Researcher: The target is ferrous iron transport protein A from Bacillota, possibly just one domain of it. Its sequence is: MTLDLIKRGQCFKINRIDNETVRSQAIRFGIAEGEWLTCEEVVPAGPIVIRKNRQQIAMGRQLAKEISISLN

Our starting nanobody, numbered sequentially rather than by an antibody scheme, is: QVQLQESGGGLVQAGGSLRLSCAGSGRTDSIYFMAWFRQAPGKEREFVSSIIWGTGNTVYRDSVKGRFTIARDNAANAVYLQMNSLKPEDTAVYYCAAYLRNEIGFYWGQGTQVTVSS

This is the structural model for those sequences.
């Protein structure tokens, strides 16, 4: 599934990011293949707020559609 | 490209009120979404409230619904958080965060301390 379908409170693993531009942006925040993260909030009509360790990261739905994930 | 400065924190008795402000500078016309987070001593930083710039739609953490109100100041490039009926468990450093459309990540303010005494 893709990250744009995530629900609040779900833990997920990054499977694949095929788009090179998206991958380059994401890796700066530790969003890379094989990493585990948690969805903190899904803002209606807004960004997804995810957490890695102690860091909160916002991401738009368009970018999230390009990130393949697995649920825990 | 965006700088955020919080203000309005302080010491207040339980049941009291405070209003936090977050003023933005830089590429503020690209802001799509602003949020408040808080971090209590020994705890992880947590989401409190948010507002979508264009629509005015708001989200609140369950524990603050009905007590806190987030709003945009139309006359200034700012957002504020009205905090009513404050409880000791609201004690934390409050952080303002901005999300710019088509980016990843947040721009963060420095934080403002709120202390609620019993």
């Amino acid at each position: 599934m893709t990250l744009d379908l995530i629900k609040r409170g779900q833990c997920f693993k990054i499977n694949r990011i095929d788009n090179e531009t998206v991958r380059s942006q994401a890796i700066r925040f530790g969003i890379a293949e094989g990493e585990w993260l948690t969805c903190e909030e899904v803002v209606p009509a807004g960004p997804i707020v995810i957490r890695k360790n102690r860091q909160q990261i916002a991401m738009g739905r368009q970018l999230a559609k390009e990130i393949s994930i697995s649920l825990n | 490209q965006v700088q955020l400065q919080e203000s309005g924190g302080g010491l207040v008795q339980a049941g009291g009120s405070l209003r936090l402000s977050c003023a933005g500078s830089g590429r503020t016309d690209s802001i799509y979404f602003m949020a408040w987070f808080r971090q209590a001593p020994g705890k992880e930083r947590e989401f409190v409230s948010s507002i979508i710039w264009g629509t005015g739609n708001t989200v609140y953490r369950d524990s603050v619904k009905g007590r806190f109100t987030i709003a945009r100041d139309n006359a200034a490039n700012a957002v504020y958080l009205q905090m009513n009926s404050l409880k000791p468990e609201d004690t934390a450093v409050y952080y303002c965060a901005a999300y710019l459309r088509n980016e990843i990540g947040f721009y963060w303010g420095q934080g403002t301390q709120v202390t609620v005494s019993s």

Where is the site?

Modeller: It spans target strands around V43, P47 and Q56 to M59, plus a helix bearing Q25 and F29. All structures and binding outcomes here are computed, and none is checked by experiment.

Researcher: The first candidate mutates the binder with S50V and Y99M. What happens?

Modeller: Predicted binding weakens sharply, and no reliable pose emerges. In CDR2, S50 only grazes target V43, but CDR3's Y99 lies against target P47, A58 and M59 and hydrogen-bonds to the G60 backbone. Losing that ring may matter, though neither mutation is isolated.

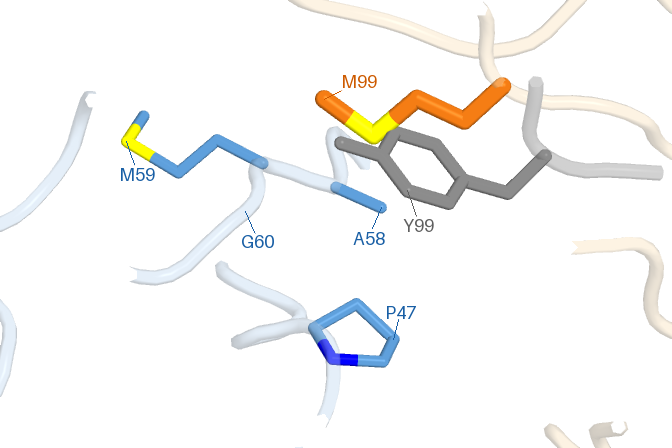
Y99M near target P47, A58, M59 and G60, with the old side chain gray, the new orange and the target blue. Throughout, dashed lines are the polar contacts of just the one model drawn; the discussion ignores those that don't recur across predictions.

Researcher: And Y32S with I52L?

Modeller: The pair is predicted to strengthen binding and becomes the current lead. CDR1's position 32 gives up its target contacts, including a hydrogen bond to the A45 backbone, while L52 adds target G46 to V43 and A45. Those contacts don't clearly explain the gain.

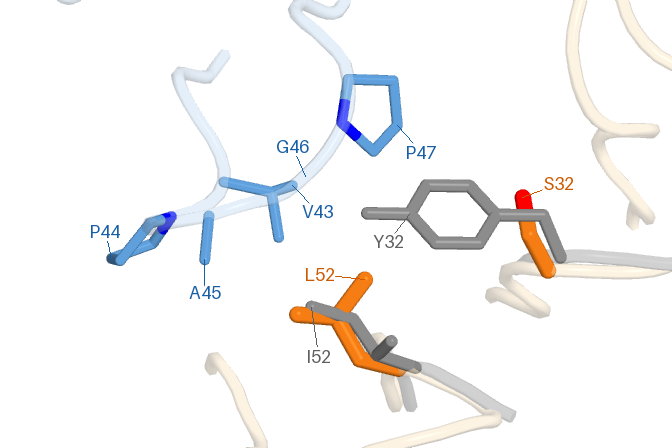
I52L and Y32S beside target V43 to P47.

Researcher: What about S50G, Y99L, G105L and F106Y?

Modeller: Expected binding drops steeply. Position 99 loses target M59 and G60. In CDR3, L105 touches target F29 but forfeits glycine's backbone hydrogen bond with A58, and Y106 loses target V49. The blame can't be divided.

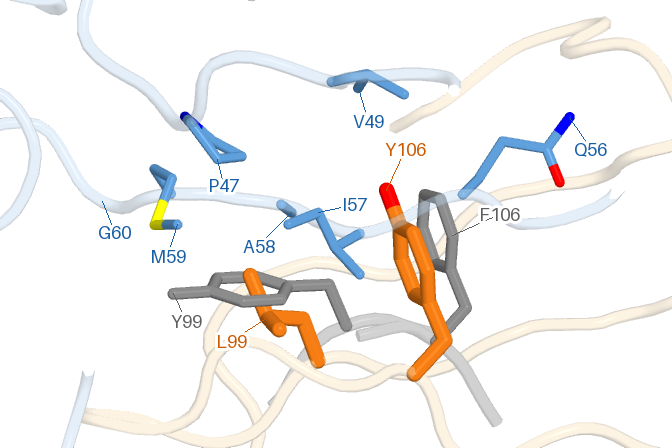
F106Y and Y99L with target P47, V49 and Q56 to G60.

Researcher: F33L, Y99L, E103Q and G105I?

Modeller: These are predicted to weaken binding. L33 keeps target V43 and P47, and position 103 stays marginal, but L99 again loses M59 and G60. The backbone bond to target A58 moves from binder 105 to I104, suggesting a shifted loop.

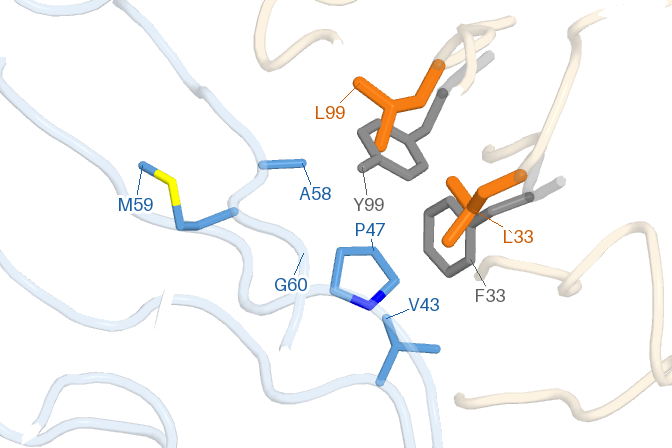
Y99L and F33L with target V43, P47 and A58 to G60.

Researcher: How do L52F, Y99G, G105K and F106H fare?

Modeller: Predicted binding is far weaker, with no dependable placement. Three CDR3 residues that meet target A58 change together, plausibly disrupting that contact and obscuring any effect of F52.

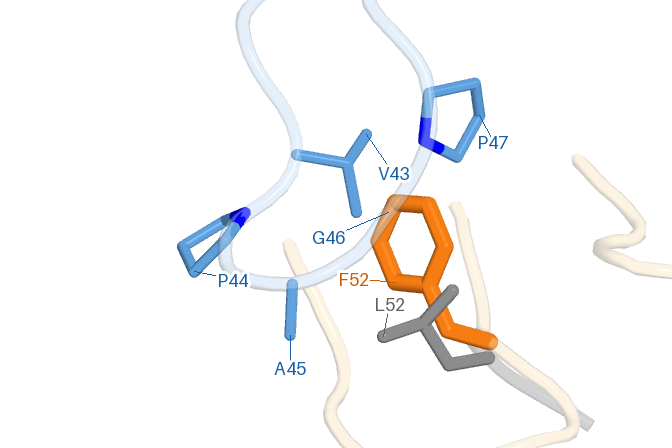
L52F, laid onto the earlier design's pose, near target V43 to P47.

Researcher: Y99V alone?

Modeller: It is predicted to weaken binding greatly. Valine retains only target A58, and seems too short to cover what the ring covers. A new backbone bond from binder I104 to target Q25 doesn't compensate.

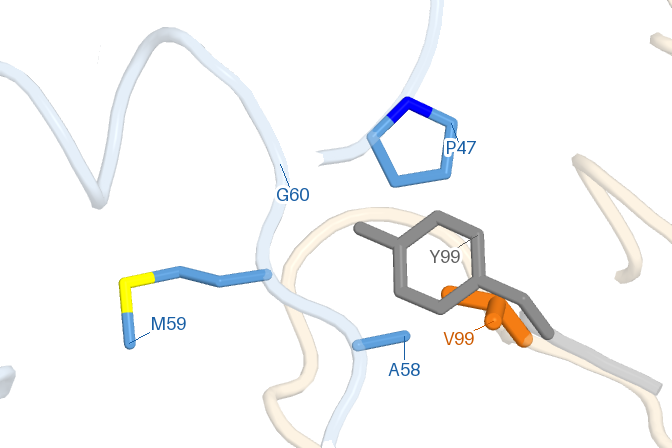
Y99V with target P47 and A58 to G60.

Researcher: And G105D?

Modeller: Modelled binding weakens severely, leaving the pose uncertain. Glycine pairs backbone to backbone with target A58, an approach so close that a side chain probably crowds it.

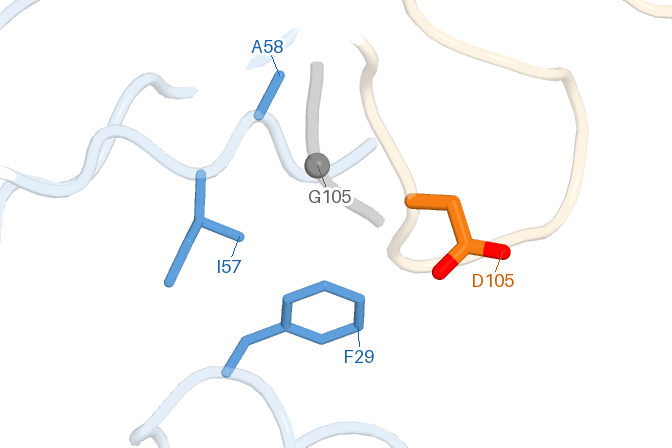
G105D near target F29, I57 and A58.

Researcher: What does Y99H do?

Modeller: It is predicted to strengthen binding greatly and becomes the current lead. Histidine itself keeps only target A58, but binder F33 gains target V49 and A58, and framework F37 gains V49. Perhaps a smaller flat ring lets its neighbours settle closer, as valine does not.

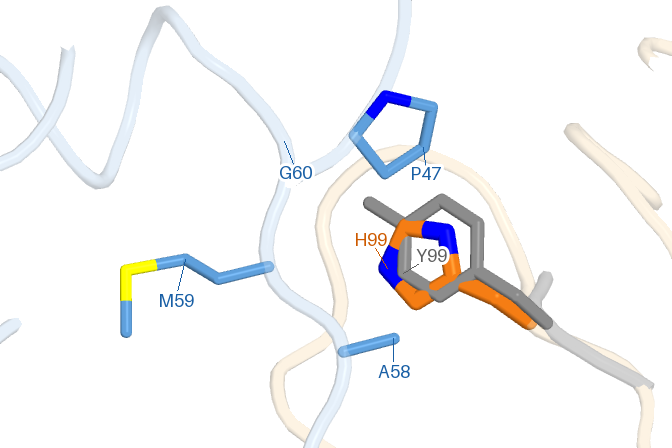
Y99H with target P47 and A58 to G60.

Researcher: S30G, F33A, L52Y and N102D?

Modeller: Predicted binding strengthens, making this the current lead. A33 keeps only target P47, while Y52 lies along A45, G46 and P47. Binder S50 now meets target V43, and binder N57 hydrogen-bonds to the P44 backbone. Position 30 stays off the target and 102 at its edge. Shrinking 33 may make room for tyrosine, but no mutation can be credited alone.

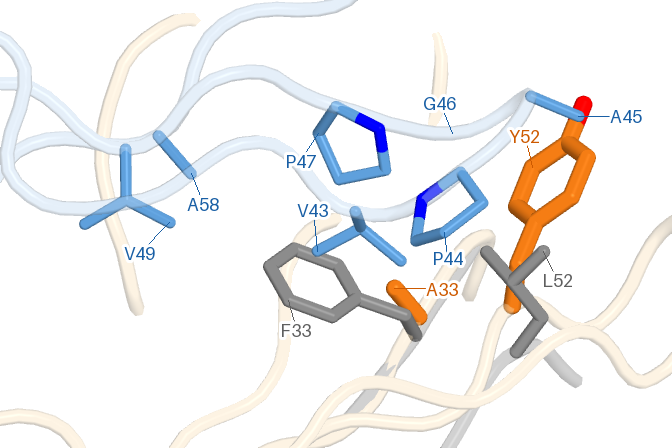
L52Y and F33A with target V43 to P47, V49 and A58.

Researcher: A33Y with G105Y?

Modeller: Binding is predicted to weaken drastically, and no convincing complex forms. Large rings replace small residues facing target P47 and A58, so crowding at either is plausible.

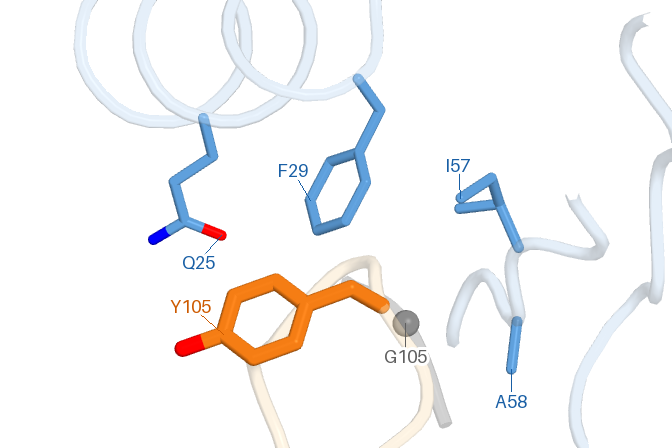
G105Y near target Q25, F29, I57 and A58.

Researcher: G105F by itself?

Modeller: Again the predicted loss is large and the pose unresolved. A hydrophobic ring suits the position opposite target A58 no better than aspartate, pointing to space or backbone shape rather than charge.

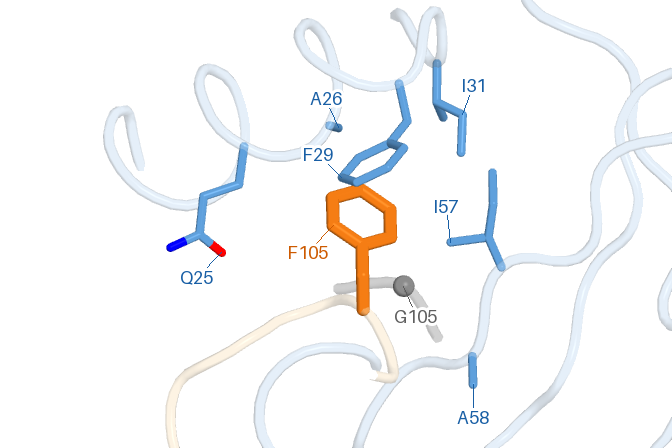
G105F near target Q25, A26, F29, I31, I57 and A58.

Researcher: I104V?

Modeller: Predicted binding is essentially unchanged, so the current lead stays. This CDR3 valine loses target A26 but keeps Q25, F29 and M59, and its backbone bonds to Q25. A smaller branched hydrophobe apparently suffices.

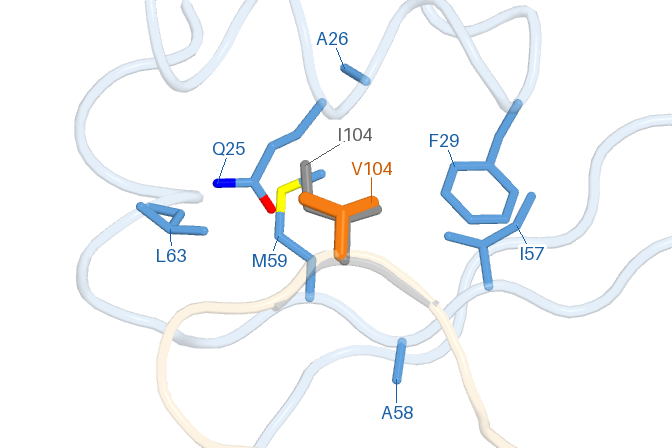
I104V with target Q25, A26, F29, I57 to M59 and L63.

Researcher: D102G?

Modeller: It makes little predicted difference and isn't kept. Either residue merely brushes target Q25 and L63, so this CDR3 side chain probably contributes little.

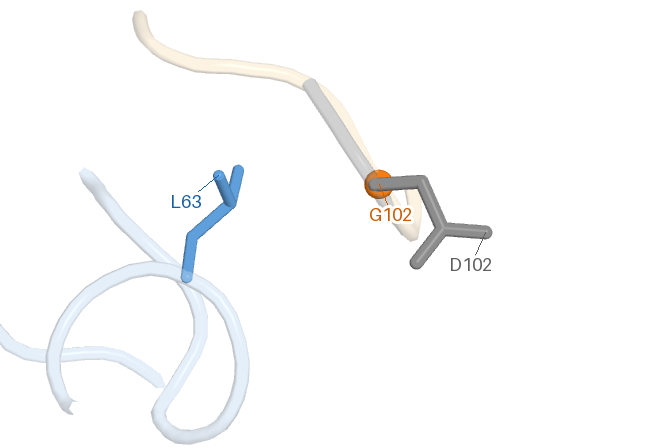
D102G near target L63.

Researcher: I104L with F106Q?

Modeller: Together they are predicted to weaken binding markedly, without a trustworthy pose. Leucine reshapes the contact with the target helix, and polar glutamine replaces a ring lying across target V49 and Q56 to A58. Either could be responsible.

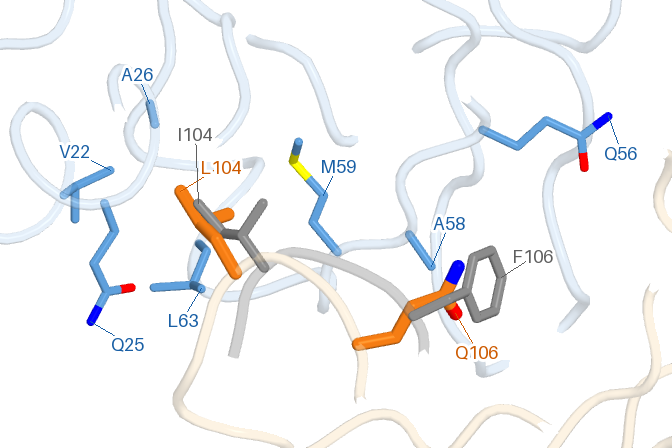
I104L and F106Q with target V22, Q25, A26, Q56, A58, M59 and L63.

Researcher: G105P?

Modeller: Expected binding falls a long way. Proline touches target F29, but the bond with A58 disappears. It lacks a backbone NH and stiffens the loop, both likely obstacles to that pairing.

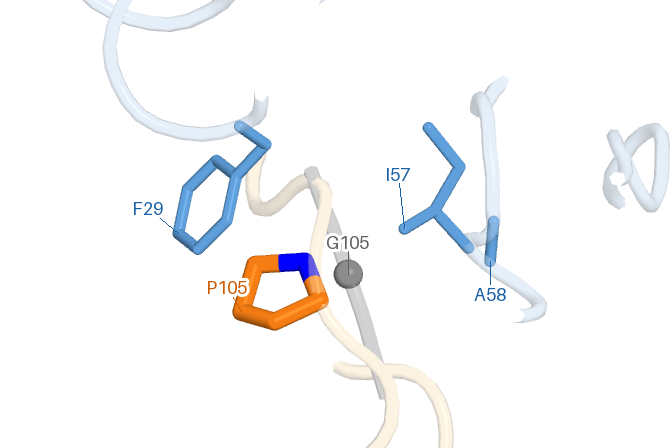
G105P near target F29, I57 and A58.

Researcher: F106L?

Modeller: This is predicted to weaken binding. Leucine keeps target Q56 to A58 but misses V49, suggesting that the ring's reach matters as well as its hydrophobicity.

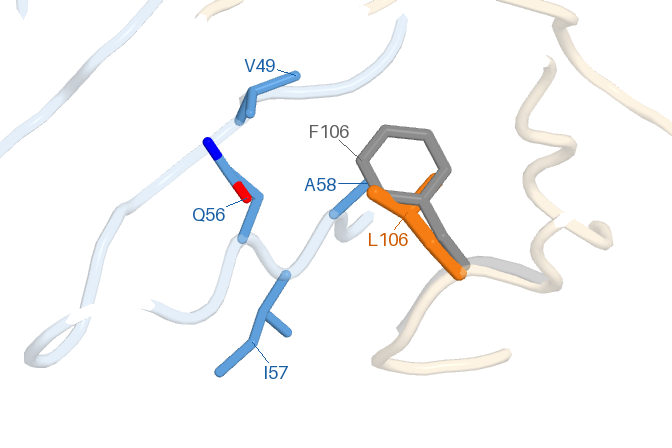
F106L with target V49 and Q56 to A58.

Researcher: S50M, T58R, D102H and I104R?

Modeller: Modelled binding is much weaker, and the placement is unclear. Binder 58 and 102 are peripheral, but methionine adds bulk beside target V43, and arginine brings charge against target F29 and M59. These two are likely, though unproven, causes.

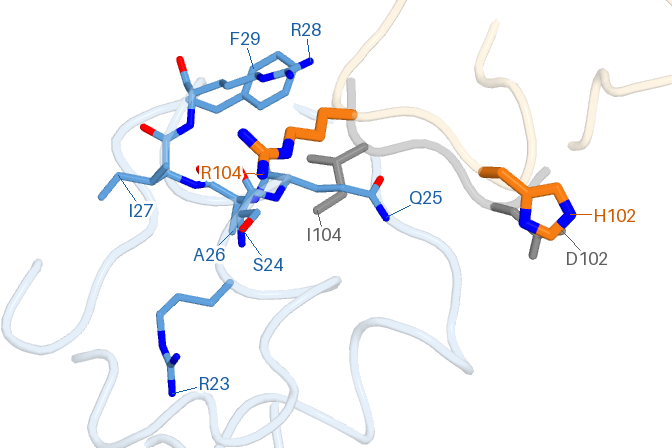
I104R and D102H, laid onto the earlier design's pose, near target R23 to F29.

Researcher: Y52N with F106L?

Modeller: Predicted binding weakens heavily. N52 trades the ring's packing for hydrogen bonds to the target's P44 and A45 backbone, binder N57 loses its bond to P44, and L106 again misses target V49. Since F106L alone costs less, losing tyrosine probably adds to the damage.

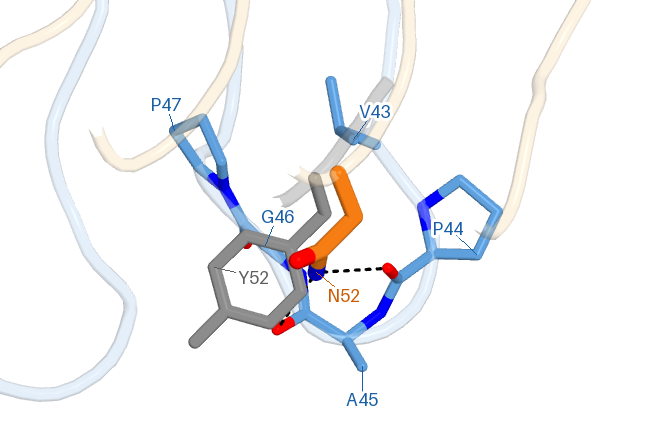
Y52N with target V43 to P47.

Researcher: Which design comes out best?

Modeller: The one carrying S30G, Y32S, F33A, I52Y, Y99H and N102D, with a confidently modelled interface and far stronger predicted binding than the start: QVQLQESGGGLVQAGGSLRLSCAGSGRTDGISAMAWFRQAPGKEREFVSSIYWGTGNTVYRDSVKGRFTIARDNAANAVYLQMNSLKPEDTAVYYCAAHLRDEIGFYWGQGTQVTVSS

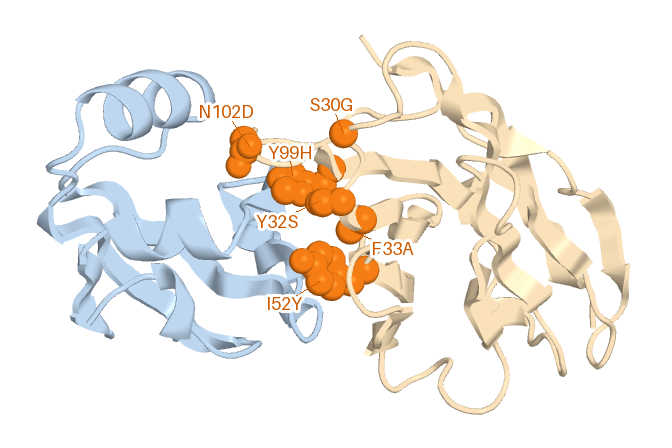
The final complex, target pale blue and binder pale orange, with side chains that differ from the start as orange spheres.

Researcher: So what does this target want from a binder?

Modeller: The predictions favor a CDR3 fitted closely around target A58: histidine at 99, isoleucine or valine at 104 against F29 and M59, glycine at 105 for backbone pairing, and phenylalanine at 106 reaching V49. They also favor tyrosine at 52 along target A45 to P47, accompanied by alanine at 33. The framework supplies salt bridges, from binder E44 to target R51 and binder D62 to target R8, though no candidate mutates them. Position 102 looks tolerant. The predictions argue against any replacement tried at 105, aliphatic residues at 99, and giving up the rings at 52 and 106.